The binder covers a patch of strands and adjoining loops on a type II toxin-antitoxin PemK/MazF family toxin from Eubacteriales. Aliphatic side chains share this surface with lysines, arginines, acidic residues and small polar ones.

Target sequence: MGEKGPGQVMLSEHPYLSLSIRKLTNTIKRNGTNYKPGDIVIAKISFSEANSGNAKVRPVLVISTESHNKNRNDLVVLKISSKSISDARWEIVIRDAKQTGLKIPSKIVCDGVKTVCKEDVRFIGRLDRLTLKKVKKNLENLLFGD

Starting antibody Fv: VH: QVQLKQSDAELVKPGASVKISCKASGYTSKKQGVHWVKQKPEQGLDWIGYINFKNGDTKYNEKFKDKVTLTADKSSSTASMHLNSLTSEDSAVYFCKRDYSIKEYWGQGTTLTVSS VL: DILMTQSHKFMSTSVGDRVSITCKASQDVDGDLAWYQQKPGRSPKVLIYSLNYNDTGVPDRFTGSGSGTDFTLTISNVQSEDLTDYFCQQYEKLPLTFGVGTKLELK

Structure prediction before any mutation:
Amino acid sequence: MGEKGPGQVMLSEHPYLSLSIRKLTNTIKRNGTNYKPGDIVIAKISFSEANSGNAKVRPVLVISTESHNKNRNDLVVLKISSKSISDARWEIVIRDAKQTGLKIPSKIVCDGVKTVCKEDVRFIGRLDRLTLKKVKKNLENLLFGD
Amino acid sequence: QVQLKQSDAELVKPGASVKISCKASGYTSKKQGVHWVKQKPEQGLDWIGYINFKNGDTKYNEKFKDKVTLTADKSSSTASMHLNSLTSEDSAVYFCKRDYSIKEYWGQGTTLTVSS
Amino acid sequence: DILMTQSHKFMSTSVGDRVSITCKASQDVDGDLAWYQQKPGRSPKVLIYSLNYNDTGVPDRFTGSGSGTDFTLTISNVQSEDLTDYFCQQYEKLPLTFGVGTKLELK
Repeated sequence: MGEKGPGQVMLSEHPYLSLSIRKLTNTIKRNGTNYKPGDIVIAKISFSEANSGNAKVRPVLVISTESHNKNRNDLVVLKISSKSISDARWEIVIRDAKQTGLKIPSKIVCDGVKTVCKEDVRFIGRLDRLTLKKVKKNLENLLFGD
Repeated sequence: QVQLKQSDAELVKPGASVKISCKASGYTSKKQGVHWVKQKPEQGLDWIGYINFKNGDTKYNEKFKDKVTLTADKSSSTASMHLNSLTSEDSAVYFCKRDYSIKEYWGQGTTLTVSS
Repeated sequence: DILMTQSHKFMSTSVGDRVSITCKASQDVDGDLAWYQQKPGRSPKVLIYSLNYNDTGVPDRFTGSGSGTDFTLTISNVQSEDLTDYFCQQYEKLPLTFGVGTKLELK
């Protein structure tokens, strides 16, 4: 909800606005089940099957396409970390965190590719468009460069 | 709705063995494991170990490795914890816990009293 | 093993107050920290995962903070139902370890 403008009072329309807001809020919650590239979710990530009792609950960035996500039970994701955990070439600082749902300064770890079960995630926000473009270019270089 | 039901409270004598069970009902994730936790008053919570339903693999906290054996029966959706050579130090409430996504499901707890 | 220390077993507060419960790990847990609430005779209930992400349905008056080894659970506008036990837990390394808990009591 942005800042209110200097407009007139519209009380007769506000009762129906409350209903529309609830529907929009429900649509946002349901959008958490139709994932898109750029979505940020909390996910349970196992780093090793041998250590399955030590799965981590962490924010991750969805990078798989909407078509993939709609038709499969899994998502392809990148790790998000507050620390440098890889080569700096593959880490992208999130400078605009306003809509991400992230609560601390964070980096996208582009060589931290994982898959997660779609039913094992909770939507918390979206990455800004400029940073997502950087991620896409970084992934192209990682996977198909050199 | 997922529920975990644990076996009833036990009163046993020192030196005996006991089995505490944990049965899942309702919808559950296909890749679940069961954690076991011990709670004594004023001593907090101790993680005992983990067992994977898919392949039966176990991980034990070293302090319980000689006391506890974890088993799982996939067909009945039941995990079991076997405690041997009971002493008064084993008197506690024992919880099972299964993960489903980022949600945790806990059993109601089983009180074990070891008394002569 | 990573030792989790909650230095205060008891804390007194009043309904409407702001209270902070602290937890210290013996080594860096890389944000793999959870906070649990437990009411008498009940099993634990997770409030916060991954340092500062509230579980679904947990009120915004509960907030987690900290970094490295020092962590805080803050309860703003304390409600009567909040006067119970709170544990921190690390899940960075096995064995999973818990703080001994802090009981919030009415002043």

The structures and binding effects described here are a model's presumably reasonable guesses, and none has been measured. Numbering is sequential along each chain. Binder residues are labelled VH or VL, and unlabelled residue numbers belong to the target.

## Trial 1: CDR-H1

Swapping VH Lys31 to Trp raises predicted affinity over the starting design. Neither side chain holds a steady target contact, so the contacts offer no direct explanation. Elsewhere, VL Asp30 trades its salt bridge with Lys83 for hydrogen bonds to Ser81 and Ser82, while VH Ile102 loses Arg122 and VL Ser50 loses a hydrogen bond to the Val57 backbone. This design becomes the current lead.

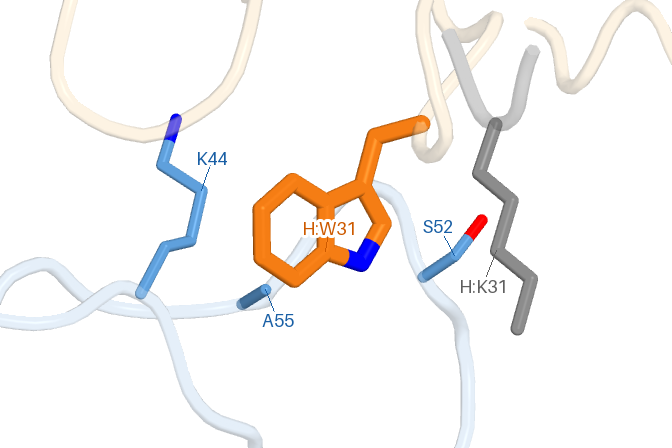
VH Lys31 to Trp near Lys44, Ser52 and Ala55, with the old binder laid onto the new pose, the old side chain gray, the new one orange and target residues blue. Here and below, any dashes link polar atoms that lie close in one sampled model; the description keeps to bonds found in a majority of the models.

## Trial 2: CDR-H3, L1 and L2

With VH Ile102 to Val, VL Asp32 to Thr and VL Asn54 to Ser, the modelled interaction gets weaker. The shorter valine keeps Ile42 but exchanges Ala43 and Val57 for Asp120 and Val121. The threonine still touches Lys56 but cannot form the aspartate's salt bridges with Lys56 and Arg58, a plausible cost. The backbone hydrogen bond from VL position 54 to Arg122 survives. The swaps are dropped.

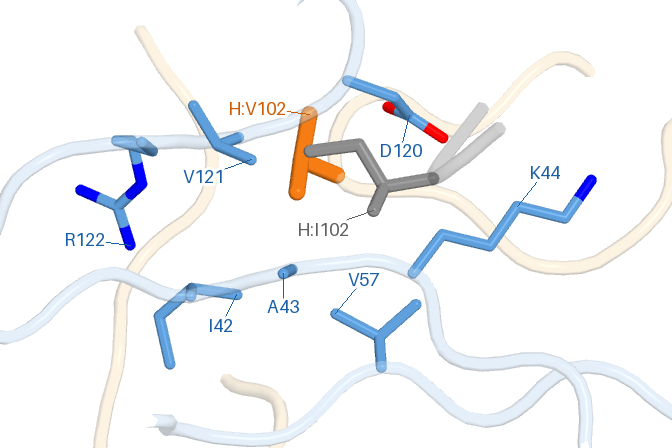
VH Ile102 to Val, with Ile42, Ala43, Val57, Asp120 and Val121.

## Trial 3: CDR-L1, L2 and L3

VL Asp32 to Gln, VL Ser50 to Glu and VL Leu94 to Met come out far behind in the prediction. A neutral residue at VL 32 again forfeits the salt bridges with Lys56 and Arg58. The glutamate rests against Arg58 and Pro59, which the serine only grazed, but supplies no replacement salt bridge. The methionine adds Gly53 to its Asn54 contact. Lost charge pairing may contribute, especially as VL Glu92 also releases Lys83. The current lead stands.

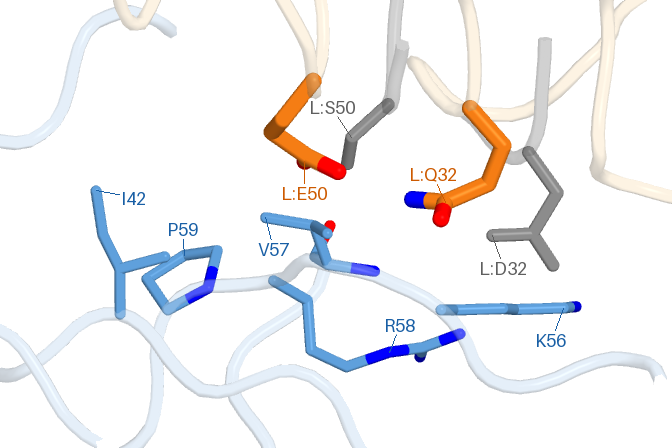
VL Asp32 to Gln and VL Ser50 to Glu, with Lys56, Val57, Arg58 and Pro59.

## Trial 4: CDR-L1 and L2

The model finds the binder much less likely to bind after VL Asp28 to Ala, VL Ser50 to Asn and VL Leu51 to Asn. In the current lead, these residues respectively brush Lys83, skim Val57 through Pro59, and pack against Ile104. The variant cannot be placed reliably, so its contacts are unknown. Losing a hydrophobic partner for Ile104 is one possible cause. None of the swaps is kept.

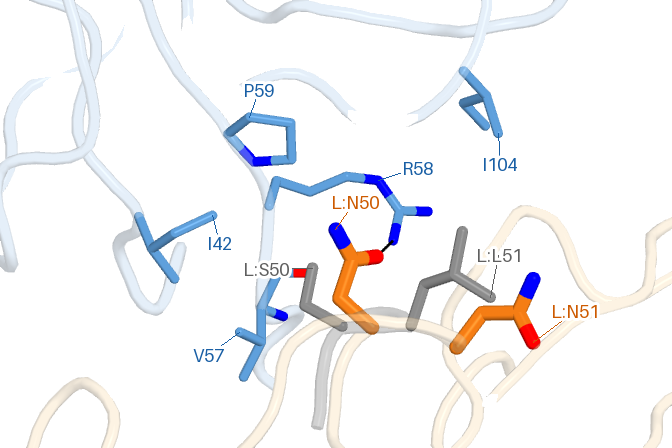
VL Ser50 to Asn and VL Leu51 to Asn, with Val57, Arg58, Pro59 and Ile104.

## Trial 5: CDR-H2 and L3

Predicted affinity is much lower with VH Asn52 to Gln and VL Glu92 to Ser. The glutamine loses the asparagine's faint contact with Ser52. The glutamate had paired with Lys56 and Lys83, whereas the serine makes only a backbone hydrogen bond to Asn54, and the pose shifts. Removing an acid from this basic patch is a likely cost, though the VH swap may also matter. The current lead is unchanged.

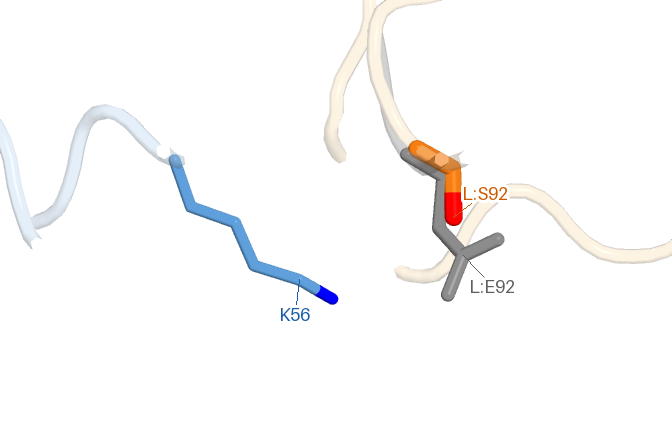
VL Glu92 to Ser beside Lys56, with the old binder laid onto the new pose.

## Trial 6: CDR-H1 and H3

VH Trp31 to Gln and VH Ile102 to Tyr sharply weaken the modelled interaction. No dependable pose emerges. The isoleucine had packed against Ile42, Ala43 and Val57, where a bulky aromatic ring may fit poorly. The tryptophan had no steady contact, but removing it may undo its earlier benefit. Both swaps are discarded.

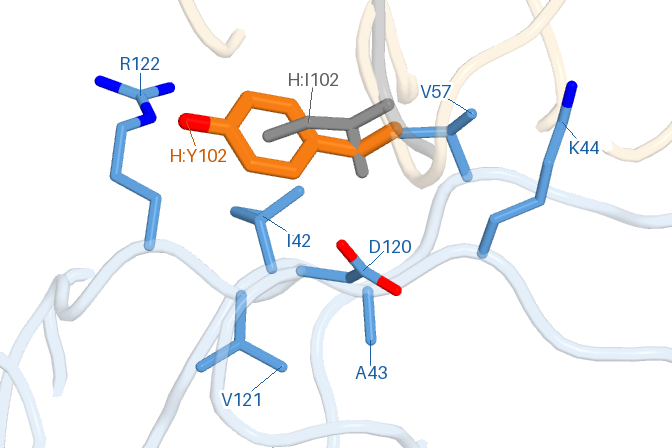
VH Ile102 to Tyr, with Ile42, Ala43, Val57 and Arg122.

## Trial 7: CDR-H3

VH Ser101 to Gln and VH Ile102 to Leu come out far ahead in the prediction. The serine had rested on Asp120; the glutamine packs against Glu119 and hydrogen-bonds to Lys44 through its backbone. The leucine gives up Ile42, keeps Ala43 and Val57, and adds Lys44, Asp120, Val121 and Arg122. Leucine branches farther from the backbone than isoleucine, which may let it settle better between these strands. VH Trp31 also now reaches Ile45 and Asp120, although VL Glu92 loses its salt bridge with Lys56. The pair shares the credit and enters the current lead.

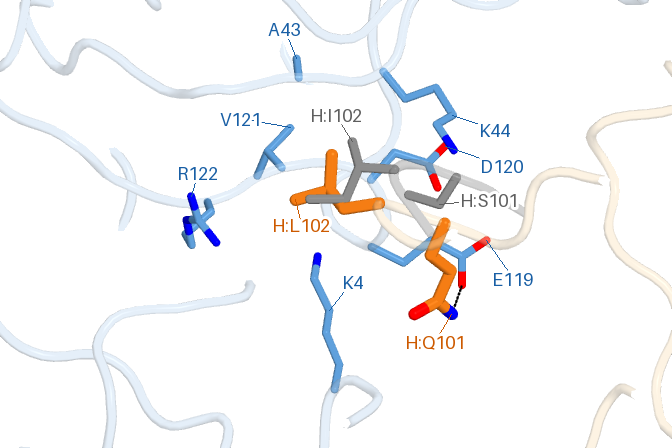
VH Ile102 to Leu and VH Ser101 to Gln, with Ala43, Lys44 and Glu119 through Arg122.

## Trial 8: CDR-L1, L2 and VL framework

After VL Asp28 to Leu, VL Tyr49 to Asn and VL Ser50 to Gln, binding is far less likely by the model. The aspartate had contacted Lys83, the tyrosine had covered Val57, and the serine had lain lightly against the same strand. The new pose is too uncertain to interpret, but stripping an aromatic ring from Val57 or crowding its strand could each be costly. The current lead stays.

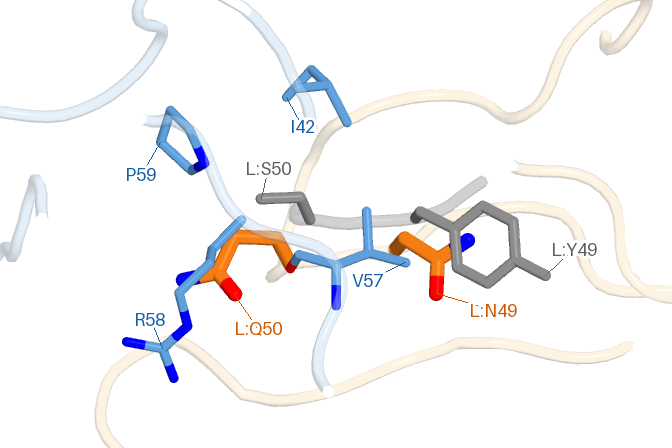
VL Ser50 to Gln and VL Tyr49 to Asn, with Ile42, Val57, Arg58 and Pro59.

## Trial 9: CDR-H2, L1 and L2

The modelled interaction gets stronger with VH Tyr50 to Phe, VL Val29 to Ile and VL Asn52 to Phe. Without its hydroxyl, the VH ring keeps Asn54 and lets go of Gly53. VL position 29 has no steady target contact before or after. The VL phenylalanine retains Lys103 and adds Ile104, and this hydrophobic packing may explain the gain, though no swap is tested alone. All are carried into the current lead.

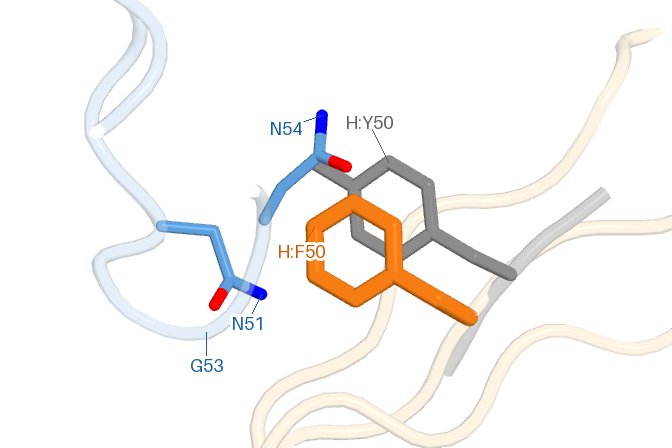
VH Tyr50 to Phe, with Asn51, Gly53 and Asn54.

## Trial 10: CDR-H2, L1 and L2

VH Asn52 to Gln, VL Gly31 to Pro and VL Asn54 to Asp give a much lower predicted affinity. The glutamine, like the asparagine, only skims the loop around Ser52. The proline meets Arg58 where the glycine had brushed Ser82, and the aspartate preserves the backbone hydrogen bond to Arg122. However, the pose shifts and VH Trp31 leaves Lys44, Ile45 and Ser46. Proline's restricted backbone or the longer VH side chain may prompt the move. The swaps are set aside.

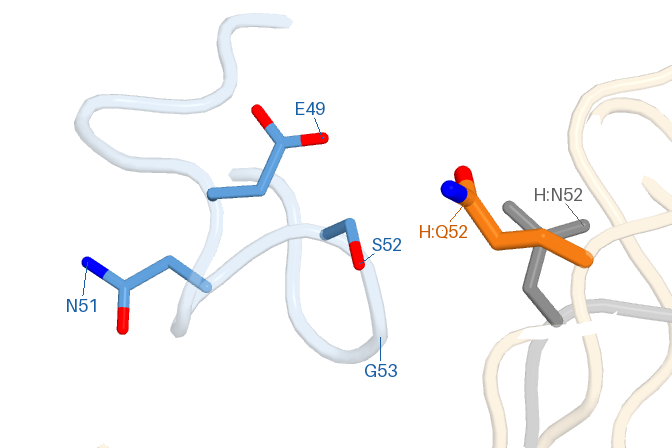
VH Asn52 to Gln, with Glu49, Asn51, Ser52 and Gly53.

## Trial 11: CDR-H1 and H2

Predicted affinity is essentially unchanged by VH Gly33 to Asn and VH Asp57 to Asn. A hydrogen bond to the Gly53 backbone, formerly made by the glycine's own backbone, is now made by the asparagine at VH 33. VH position 57 loses only a marginal contact with Asn51. This looks like an even exchange, and the current lead is retained.

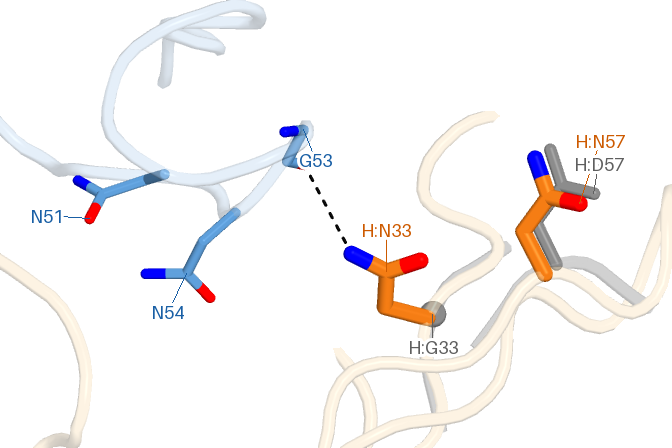
VH Gly33 to Asn and VH Asp57 to Asn, with Asn51, Gly53 and Asn54.

## Trial 12: CDR-H2, L1 and L3

The prediction puts VH Phe50 to Tyr, VL Asp28 to Glu and VL Tyr91 to Glu far behind. The restored tyrosine moves from Asn54 to Ser52 and Gly53, and VL position 28 loses Lys83 despite keeping its charge. VL Tyr91 had packed against Lys56 and Val57 and hydrogen-bonded to the Val57 backbone; glutamate hardly reaches either. Since earlier leads tolerated VH Tyr50, the VL swaps are the likelier cause. Nothing is carried forward.

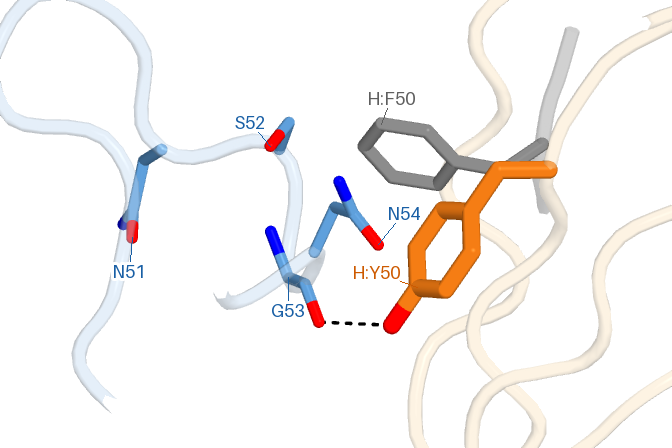
VH Phe50 to Tyr, with Asn51, Ser52, Gly53 and Asn54.

## Trial 13: CDR-H2 and L3

With VH Asn52 to Arg and VL Tyr91 to Arg, the modelled interaction is far weaker. The VH arginine turns slight loop contacts into hydrogen bonds with Ser52 and the Glu49 backbone. The VL arginine abandons Lys56 and Val57, and the pose shifts, taking VH Trp31 off Lys44 through Ser46. Neither charge replaces VL Tyr91 well, which suggests that its ring and hydroxyl matter. The current lead holds.

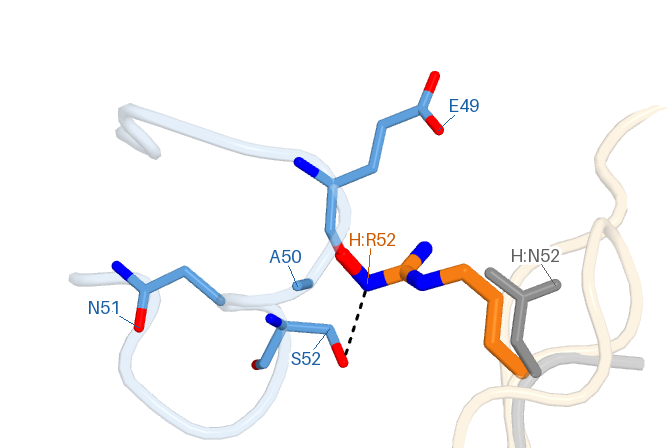
VH Asn52 to Arg, with Glu49 through Ser52 and the old binder laid onto the new pose.

## Trial 14: CDR-L1 and L2

VL Asp28 to Pro, VL Asp30 to Tyr and VL Ser50 to Thr make binding much less likely, by the model. The proline loses Lys83. VL Asp30 had formed a salt bridge with Arg58 and hydrogen bonds with Ser81 and Ser82, whereas the tyrosine merely leans on Lys83. The threonine gains a hydrogen bond to the Val57 backbone, apparently too little to offset that polar network, and the pose shifts. The swaps are not kept.

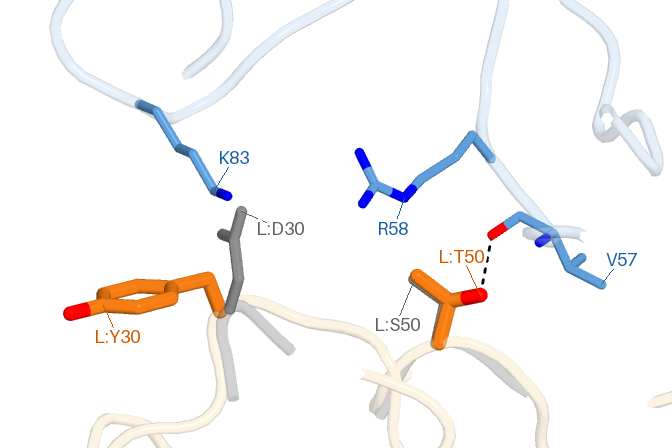
VL Asp30 to Tyr and VL Ser50 to Thr, with Val57, Arg58, Lys83 and the old binder laid onto the new pose.

## Trial 15: CDR-H3, L1 and VL framework

Predicted affinity falls steeply with VH Leu102 to Asn, VL Asp30 to Val and VL Tyr49 to Asp. The polar asparagine retains only glancing contacts in place of the leucine's broad packing. The valine cannot sustain the bonds to Arg58, Ser81 and Ser82, and the aspartate scarcely meets Val57, which the tyrosine had covered. The pose shifts, and any of these mismatches could contribute. The current lead remains.

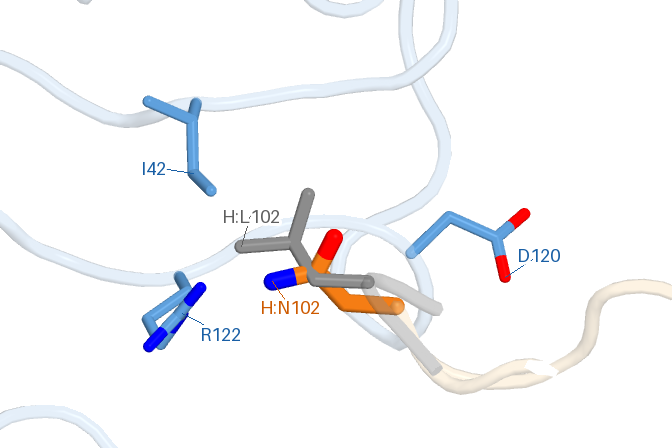
VH Leu102 to Asn, with Ile42, Asp120, Arg122 and the old binder laid onto the new pose.

## Trial 16: CDR-H1 and L3

VH Lys30 to Tyr and VL Leu96 to Gly come out behind in the prediction. The lysine's salt bridge with Asp120 and the leucine's packing against Phe47 both disappear, and neither replacement makes a steady contact. The pose shifts, again separating VH Trp31 from Lys44 through Ser46. Both old residues probably help seat the binder, and both are retained.

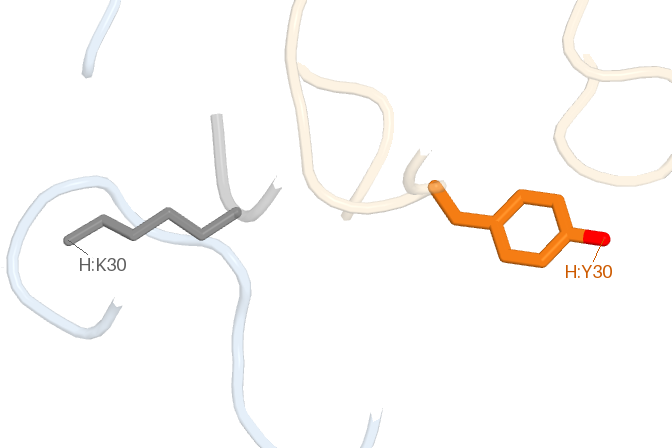
VH Lys30 to Tyr, with the old binder laid onto the new pose and no target residue close enough to draw.

## What the predictions favor

The best design is that of trial 9, with a confidently modelled interface and a predicted affinity far above the start. It carries VH Trp31, Phe50, Gln101 and Leu102, together with VL Ile29 and Phe52.

Final sequence: VH: QVQLKQSDAELVKPGASVKISCKASGYTSKWQGVHWVKQKPEQGLDWIGFINFKNGDTKYNEKFKDKVTLTADKSSSTASMHLNSLTSEDSAVYFCKRDYQLKEYWGQGTTLTVSS VL: DILMTQSHKFMSTSVGDRVSITCKASQDIDGDLAWYQQKPGRSPKVLIYSLFYNDTGVPDRFTGSGSGTDFTLTISNVQSEDLTDYFCQQYEKLPLTFGVGTKLELK

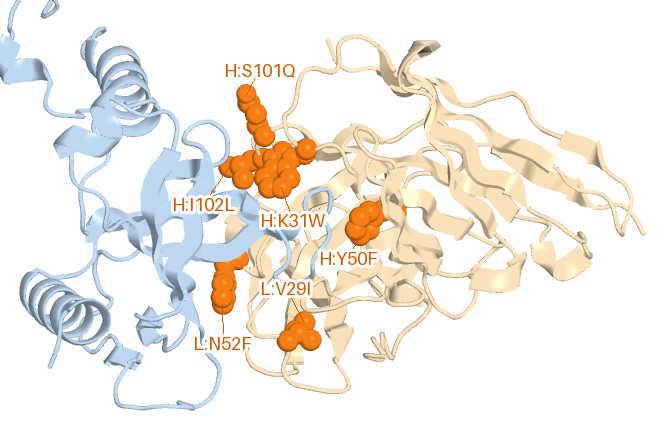
The final complex, with the target pale blue, the binder pale orange and side chains that differ from the start shown as orange spheres.

Because most swaps come in groups, preferences at single positions are inferences. On VH, the predictions favor leucine at 102, against Ala43, Val57 and Val121, paired with glutamine at 101. They also favor tryptophan at 31, which in the final design lies across Lys44 through Ser46, Ala55 and Asp120. VH Lys30 and Asp99 supply opposite charges for Asp120 and Lys44.

On VL, the basic patch of Lys56, Arg58 and Lys83 appears to want acids at 30, 32 and 92, with VL Asp30 also bonding to Ser81 and Ser82. Tyrosines at VL 49 and 91 cover Val57, phenylalanine at VL 52 reaches Ile104, and leucines at VL 94 and 96 meet Phe47.

The predictions argue against removing those acids, replacing the tyrosines with polar or charged residues, or putting valine, tyrosine or asparagine at VH 102. Designs that enlarge VL Ser50 or VH Asn52, or replace VL Asp28, all fall far behind in the model, so even light contacts deserve care. New hydrogen bonds do not appear to compensate when a swap displaces the binder from this arrangement of charge pairing and hydrophobic packing.